# Side-chain replacements in a nanobody against a cupin domain protein

The target was an (S)-ureidoglycine aminohydrolase cupin domain-containing protein from Pseudomonadota.

Target sequence: MPGIVRIPHHTTGSTPEAVASERLVAGTPRQTVANAYSDAGNAFHCGLWEGEVGAWRVSYAEHEFCHLLAGRVRLIGDDACEITLQAGDSFVIPAGFEGVWEVLEPARKLYAVYEPEPDDRHALG

Starting nanobody, numbered sequentially along the chain: ELQLVESGGGLVQAGGSLTVSCAASGFRLRYRAMGWSRQAPGKERELVAYIDSDGDINYEDTVKGRFTISRDNAKNTLYLQMNSLKPEDTAMYYCARLLGNLLAIRYWGQGTQVTVSG

Backbone model:
């Protein structure tokens, strides 16, 4: 029987990593991920993320539920639509989103990610 | 069980070549964003090559033209062919599973050491 998994609200023990330089839009931010759970099929992941001030390009094949615990972020779609989010906000980045992830104030979020198998994505389409 | 096992590291002279590999189990590499990071002593870990979710291949500027990332879906294995190796390439090399923001999820194996002498 699988156990219930707590998600710590800190990344203590995790290593910050620089955002890949070819994706950078502004600054030299680092990100830190403390993934608390992955299912056996490697399609569903939950954990904590922290990010430094900066901006970089992102391209999502997964659906991501986010809840901001701290900070302020902006998502700018390639269609130029944008949304600014702050601590206490919950949001979903749907699969297919392409744009810029901007951290305006050092941020921390809980995440839950679902990435379907490519054949499943096509079958749903 | 989700596992990433790196192998193929070793000692090589400057100008030489080496291929490292990453065997994945518990999930399929096909259409997943995957990459290679490295960490030299006293340095931050850096993503040097990756295949994103659309299948596009990207390289850090310092390795572009010398390194080639590839995968074999039948063997469920990711590769990094490293040519024209320099002492600056000396590092522990780690295979990683990436998400759309590239650093959201990482499954690090034990790494494989590449040491370039000369």
């Amino acid at each position: 029987m699988p156990g219930i998994v707590r998600i710590p609200h800190h990344t203590t023990g995790s290593t910050p990593e620089a955002v890949a330089s070819e994706r950078l839009v502004a600054g030299t931010p680092r990100q830190t991920v403390a993934n608390a759970y992955s299912d056996a099929g490697n399609a569903f992941h939950c954990g904590l993320w922290e990010g430094e001030v900066g901006a970089w390009r992102v391209s999502y094949a997964e659906h991501e539920f986010c809840h901001l615990l701290a900070g302020r972020v902006r998502l700018i779609g390639d269609d130029a639509c944008e949304i600014t989010l702050q601590a206490g906000d919950s949001f979903v980045i749907p699969a297919g989103f392409e744009g810029v992830w901007e951290v305006l104030e050092p941020a921390r979020k809980l995440y839950a990610v679902y990435e379907p198998e490519p054949d499943d994505r096509h079958a749903l389409g | 069980e989700l596992q990433l096992v790196e192998s193929g590291g070793g000692l090589v002279q400057a100008g030489g070549s080496l291929t490292v590999s990453c065997a994945a189990s518990g999930f399929r590499l096909r259409y997943r964003a995957m990459g290679w990071s490295r960490q030299a002593p006293g340095k931050e870990r850096e993503l040097v090559a990756y295949i994103d979710s659309d299948g596009d291949i990207n390289y850090e500027d310092t390795v572009k033209g010398r390194f080639t990332i590839s995968r074999d879906n039948a063997k469920n294995t990711l590769y990094l062919q490293m040519n024209s190796l320099k002492p600056e390439d000396t590092a522990m090399y780690y295979c990683a599973r990436l998400l759309g923001n590239l650093l959201a999820i990482r499954y690090w194996g034990q790494g494989t050491q590449v040491t370039v002498s000369g």

All structures and effects on binding were computed, and none was measured.

## 1. Position 106

The first round replaced R with L at position 106, in the binder's CDR3 loop, where the arginine had no stable contact with the target. Predicted binding was stronger, and the replacement was kept. The binder shifted, with L106 resting against the target's strand residues N35 and H45. A compact, uncharged side chain probably suited this surface better than arginine.

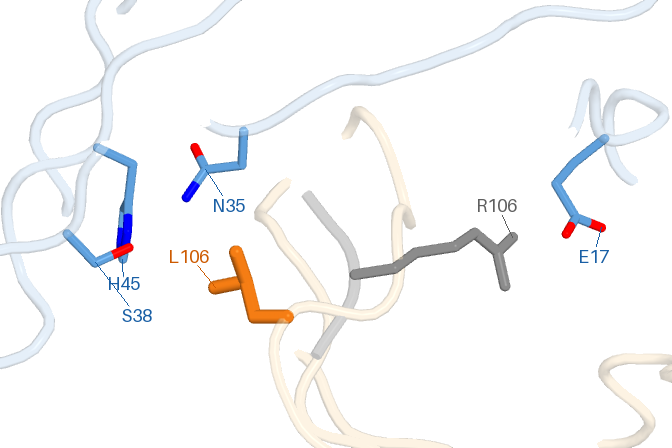
R (gray) to L (orange) at position 106, with target residues E17, N35, S38 and H45 in blue. Throughout, dashed lines are the polar contacts of just the one model drawn; some don't hold up in repeat predictions, and the text doesn't count them.

## 2. Position 100

Next came G to R at position 100 in CDR3, where the glycine backbone had hydrogen-bonded to target E115. The variant came out far ahead in the prediction and became the best design so far. The R100 backbone bonded to target R23 and E62, while the residue also lay against target S59 and A61, hydrogen-bonded to S59 and formed a salt bridge with E98. Both the added side chain and the rearranged backbone bonds may have contributed.

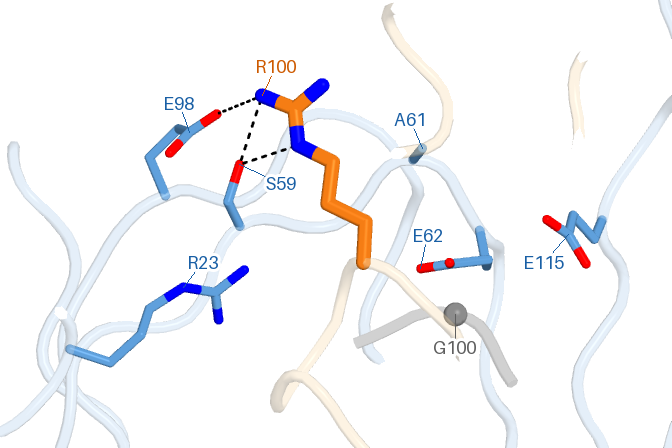
G to R at position 100, with target R23, S59, A61, E62, E98 and E115.

## 3. Position 105

The replacement I to E at position 105 altered a CDR3 residue that leaned on target E17. Predicted binding was much weaker, so isoleucine stayed. The glutamate still touched E17, bringing two negative charges together, and binder E60 lost its hydrogen bonds to target S21. Repulsion was the likely cause.

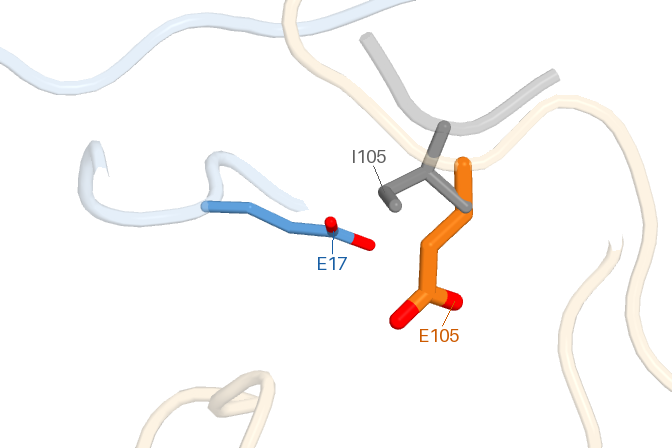
I to E at position 105, with target E17.

## 4. Positions 53, 99 and 100

This round combined S to A at position 53 in CDR2, L to I at position 99 and R to L at position 100. S53 had grazed target A61, L99 had sat against target E62, V113 and E115, and R100 had made the contacts described in round 2. The combination fell far behind in the prediction and was dropped. A53 had no lasting contact, I99 only brushed target E62, and L100 retained just its backbone bond to E62. The losses in CDR3 probably mattered most, although the replacements were not tested separately.

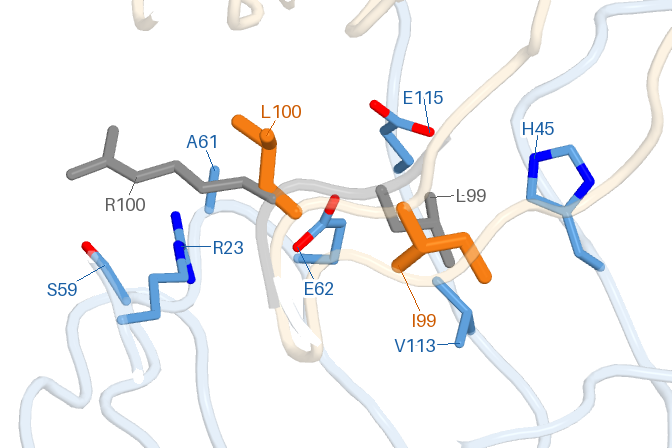
R to L at position 100 and L to I at position 99, with target S59, A61, E62, V113 and E115.

## 5. Position 106

With L to T at position 106, a small polar residue replaced the leucine beside target N35 and H45. Predicted binding was essentially unchanged, and leucine was retained. T106 still touched H45 and hydrogen-bonded to target N42. As the binder shifted, its D52 and D56 gained salt bridges to target R23, while its R32 lost bonds to the target backbone. These changes may have offset each other.

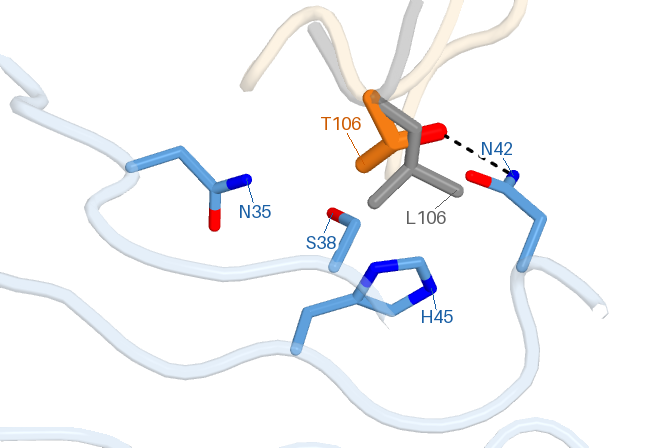
L to T at position 106, with the old binder laid onto the new pose, beside target N35, S38, N42 and H45.

## 6. Position 102

The next replacement was L to I at position 102 in CDR3. The leucine had nestled among target W49, W56, V58 and W101, its backbone bonding to target Q31 and W56. The variant was expected to be a much weaker binder and was set aside. I102 kept the Q31 bond and touched Q31, W49 and V58, but lost W56 and W101. Isoleucine branches closer to the backbone, which probably fitted this aromatic pocket poorly.

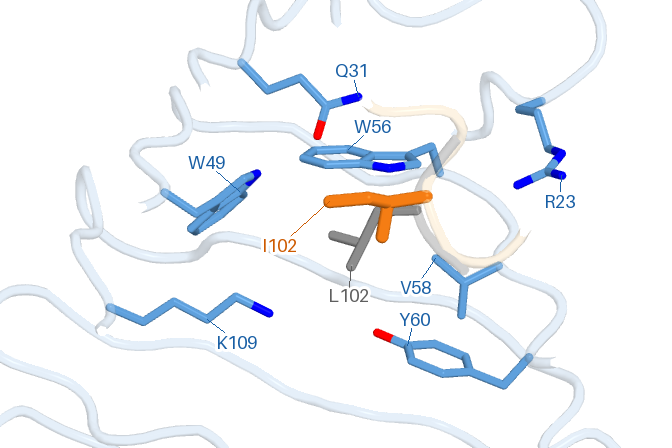
L to I at position 102, with target Q31, W49, W56 and V58.

## 7. Positions 58, 100 and 106

Here N to Y at position 58 in CDR2 accompanied R to H at position 100 and L to Q at position 106. N58 had skimmed target E22, R100 had engaged the region around target S59, and L106 had met target N35 and H45. The design came out far behind in the prediction and was discarded. It could not be placed reliably on the target, so contacts offered no explanation.

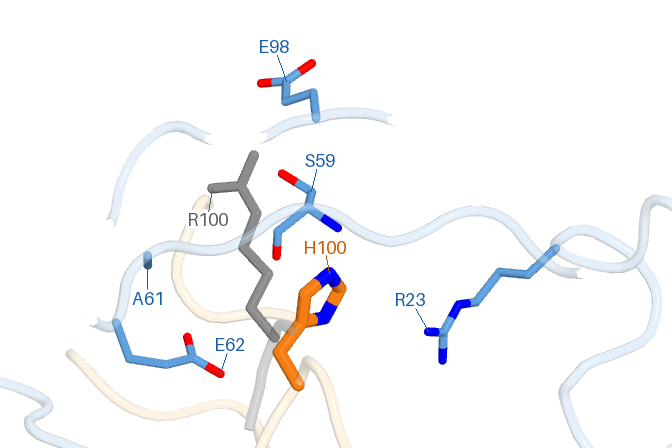
R to H at position 100, with target R23, S59, A61, E62 and E98.

## 8. Position 32

In CDR1, R to H at position 32 replaced an arginine that hydrogen-bonded to the backbone of target G41 and N42 and touched target A43 and E115. Predicted binding was far weaker, and arginine stayed. H32 bonded to target E117 instead, and binder Y107 lost its bond to N42. Histidine was probably too short to reach the same target loop.

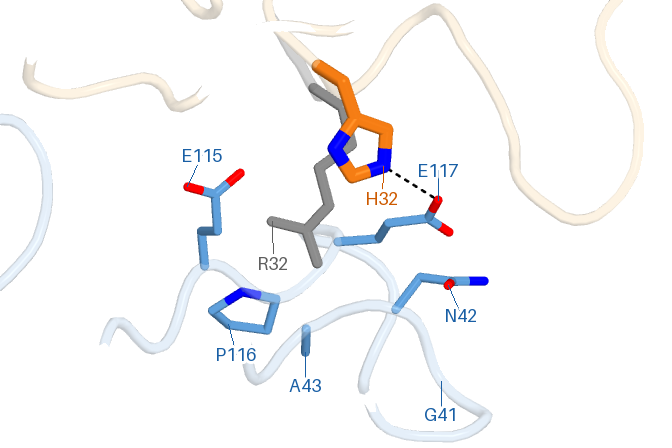
R to H at position 32, with target G41, N42, A43, E115 and E117.

## 9. Position 32

The same arginine, bonded to target G41 and N42, was changed by R to Y at position 32. This variant was expected to bind much more weakly than the best design so far and was not kept. Y32 lay against target E115 and E117 and bonded to the E117 backbone, but the bonds to G41 and N42 were gone. Apparently neither ring could reproduce arginine's flexible reach and positive charge beside these glutamates.

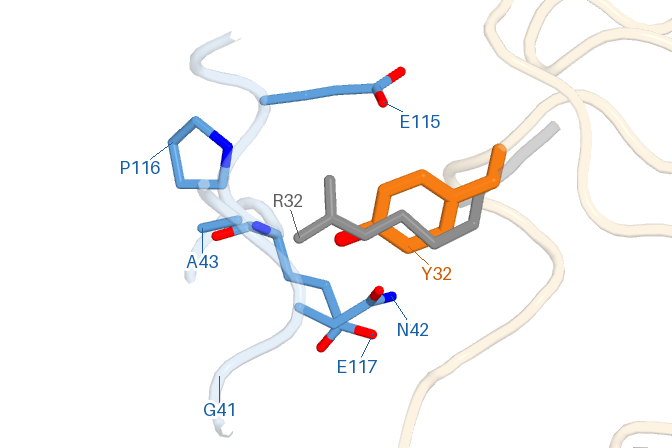
R to Y at position 32, with target G41, N42, A43, E115 and E117.

## 10. Positions 27, 32 and 99

This round joined F to H at position 27, R to F at position 32 and L to Y at position 99. F27, in CDR1, had touched target N42, R32 had held the same loop, and L99 had met target E62, V113 and E115. The prediction put the variant far behind, and it was abandoned. No dependable arrangement of the complex emerged. Losing R32 plausibly contributed, given rounds 8 and 9.

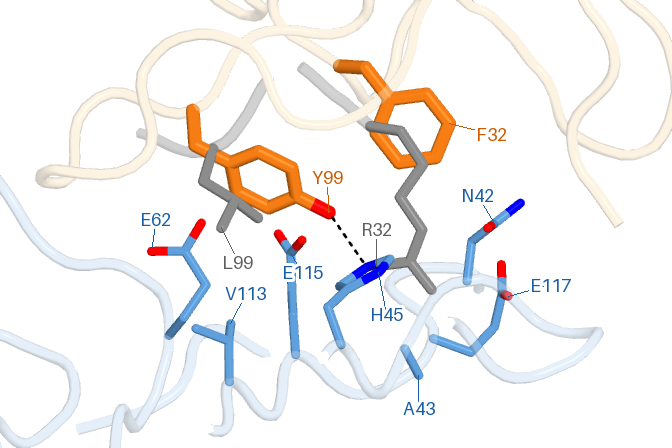
L to Y at position 99 and R to F at position 32, with target N42, E62, V113 and E115.

## 11. Positions 58, 99 and 103

The replacements were N to D at position 58, L to K at position 99 and L to I at position 103. N58 had lightly touched target E22, L99 had lain by target V113 and its neighboring glutamates, and L103 had rested on target R23. Predicted binding was much weaker, and none was carried forward. The binder's placement was too uncertain to assign a cause.

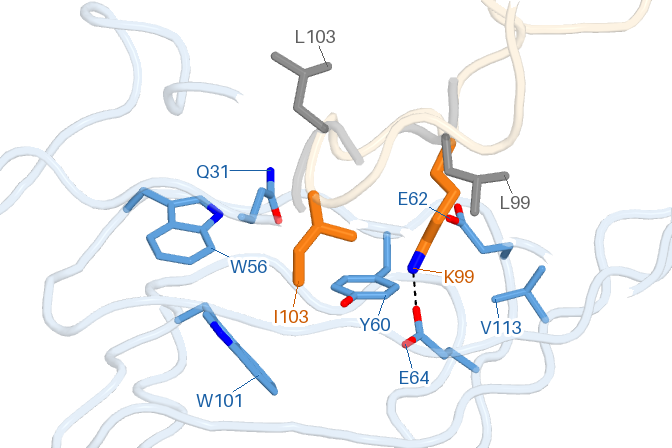
L to K at position 99 and L to I at position 103, with target Q31, Y60, E62, E64 and V113.

## 12. Position 99

Tested alone, L to N at position 99 put a polar amide in place of the leucine that contacted target E62, V113 and E115. The variant came out far behind in the prediction, so leucine remained. No reliable contacts could be read from the model. Together with the earlier combinations, this suggested a need for leucine's nonpolar surface, and perhaps its shape.

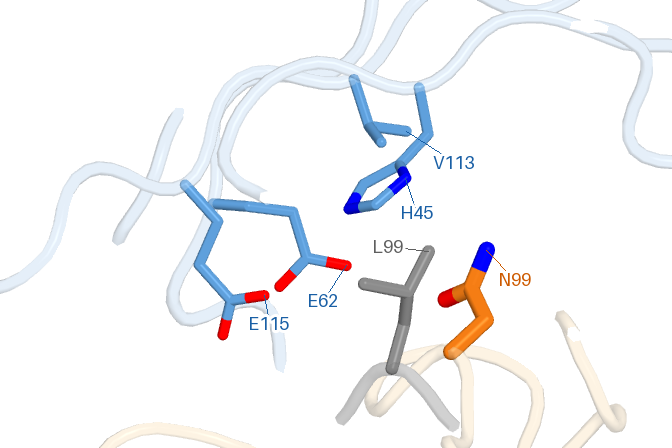
L to N at position 99, with target H45, E62, V113 and E115.

## 13. Positions 26, 30 and 104

Two CDR1 replacements, G to T at position 26 and R to E at position 30, accompanied A to S at position 104 in CDR3. G26 had grazed target A40, R30 had lacked a stable partner, and A104 had brushed target Q31 and V33. The variant was expected to be a stronger binder and became the best design so far. The new residues made the same marginal contacts or none, although framework residue W108 now met target E17. The contacts did not clearly explain the gain, and no single replacement could be credited.

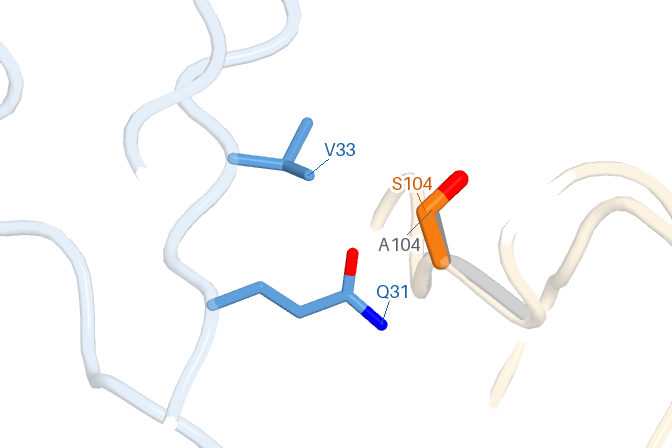
A to S at position 104, with target Q31 and V33.

## 14. Positions 27, 103 and 107

This round combined F to Y at position 27, L to R at position 103 and Y to P at position 107. F27 had touched target N42, Y107 had hydrogen-bonded to it, and L103 had contacted target R23 and Q31. Predicted binding was far weaker, and the set was rejected. Y27 lay against target G41 and N42, whereas P107 had no steady partner. R103 touched target V33 and formed a salt bridge with target E64, but approached the target's positively charged K109. That repulsion, the lost Y107 bond or proline's rigid backbone could each have contributed.

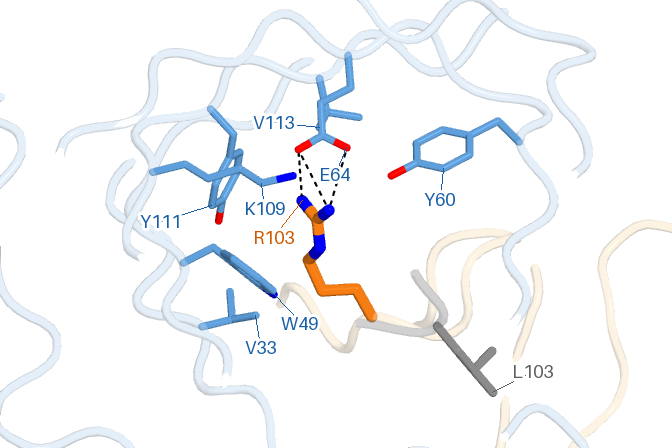
L to R at position 103, with target V33, E64 and K109.

## 15. Position 53

The replacement S to E at position 53 changed a residue whose backbone now bonded to target R121. The variant came out about level in the prediction, and serine was kept. E53 lost that bond and rested on target A61, near the like charge of target E62. The added contact may have balanced those costs.

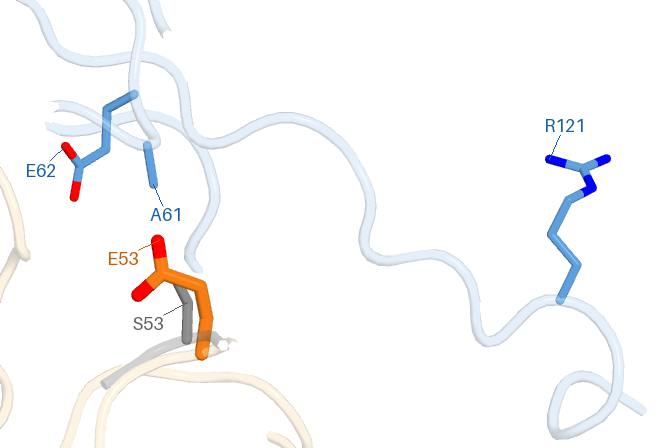
S to E at position 53, with target A61, E62 and R121.

## What the predictions favored

The best design overall came from round 13 and was expected to be a much stronger binder than the start. It carried T26, E30, R100, S104 and L106.

Final sequence: ELQLVESGGGLVQAGGSLTVSCAASTFRLEYRAMGWSRQAPGKERELVAYIDSDGDINYEDTVKGRFTISRDNAKNTLYLQMNSLKPEDTAMYYCARLLRNLLSILYWGQGTQVTVSG

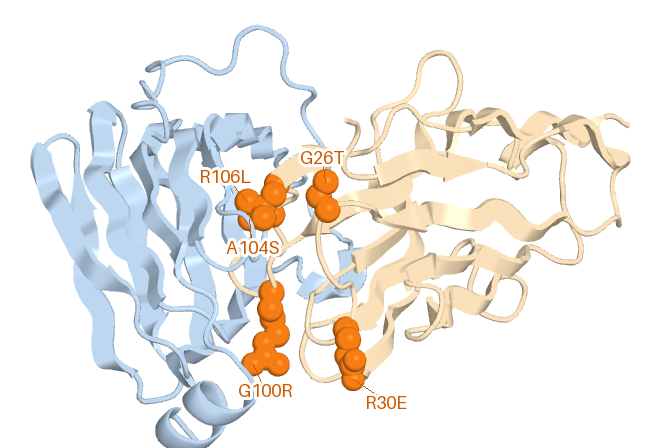
The final complex, with the target in pale blue, the binder in pale orange and side chains that differ from the start as orange spheres.

CDR3 carried most of the modelled interface. The predictions favored leucine at binder position 99, against target V113, and at position 102, among the target's tryptophans. They favored arginine at position 100, beside target S59 and A61, and at CDR1 position 32, where it reached the backbone of target G41 and N42. Position 105 preferred nonpolar isoleucine, position 106 accepted leucine or threonine, and position 53 tolerated serine or glutamate.

The predictions argued against a negative charge at binder position 105, a ring at 32, a polar amide at 99 and even the close isomer isoleucine at 102. Replacements tested only in combination, whether kept or dropped, remained individually unresolved.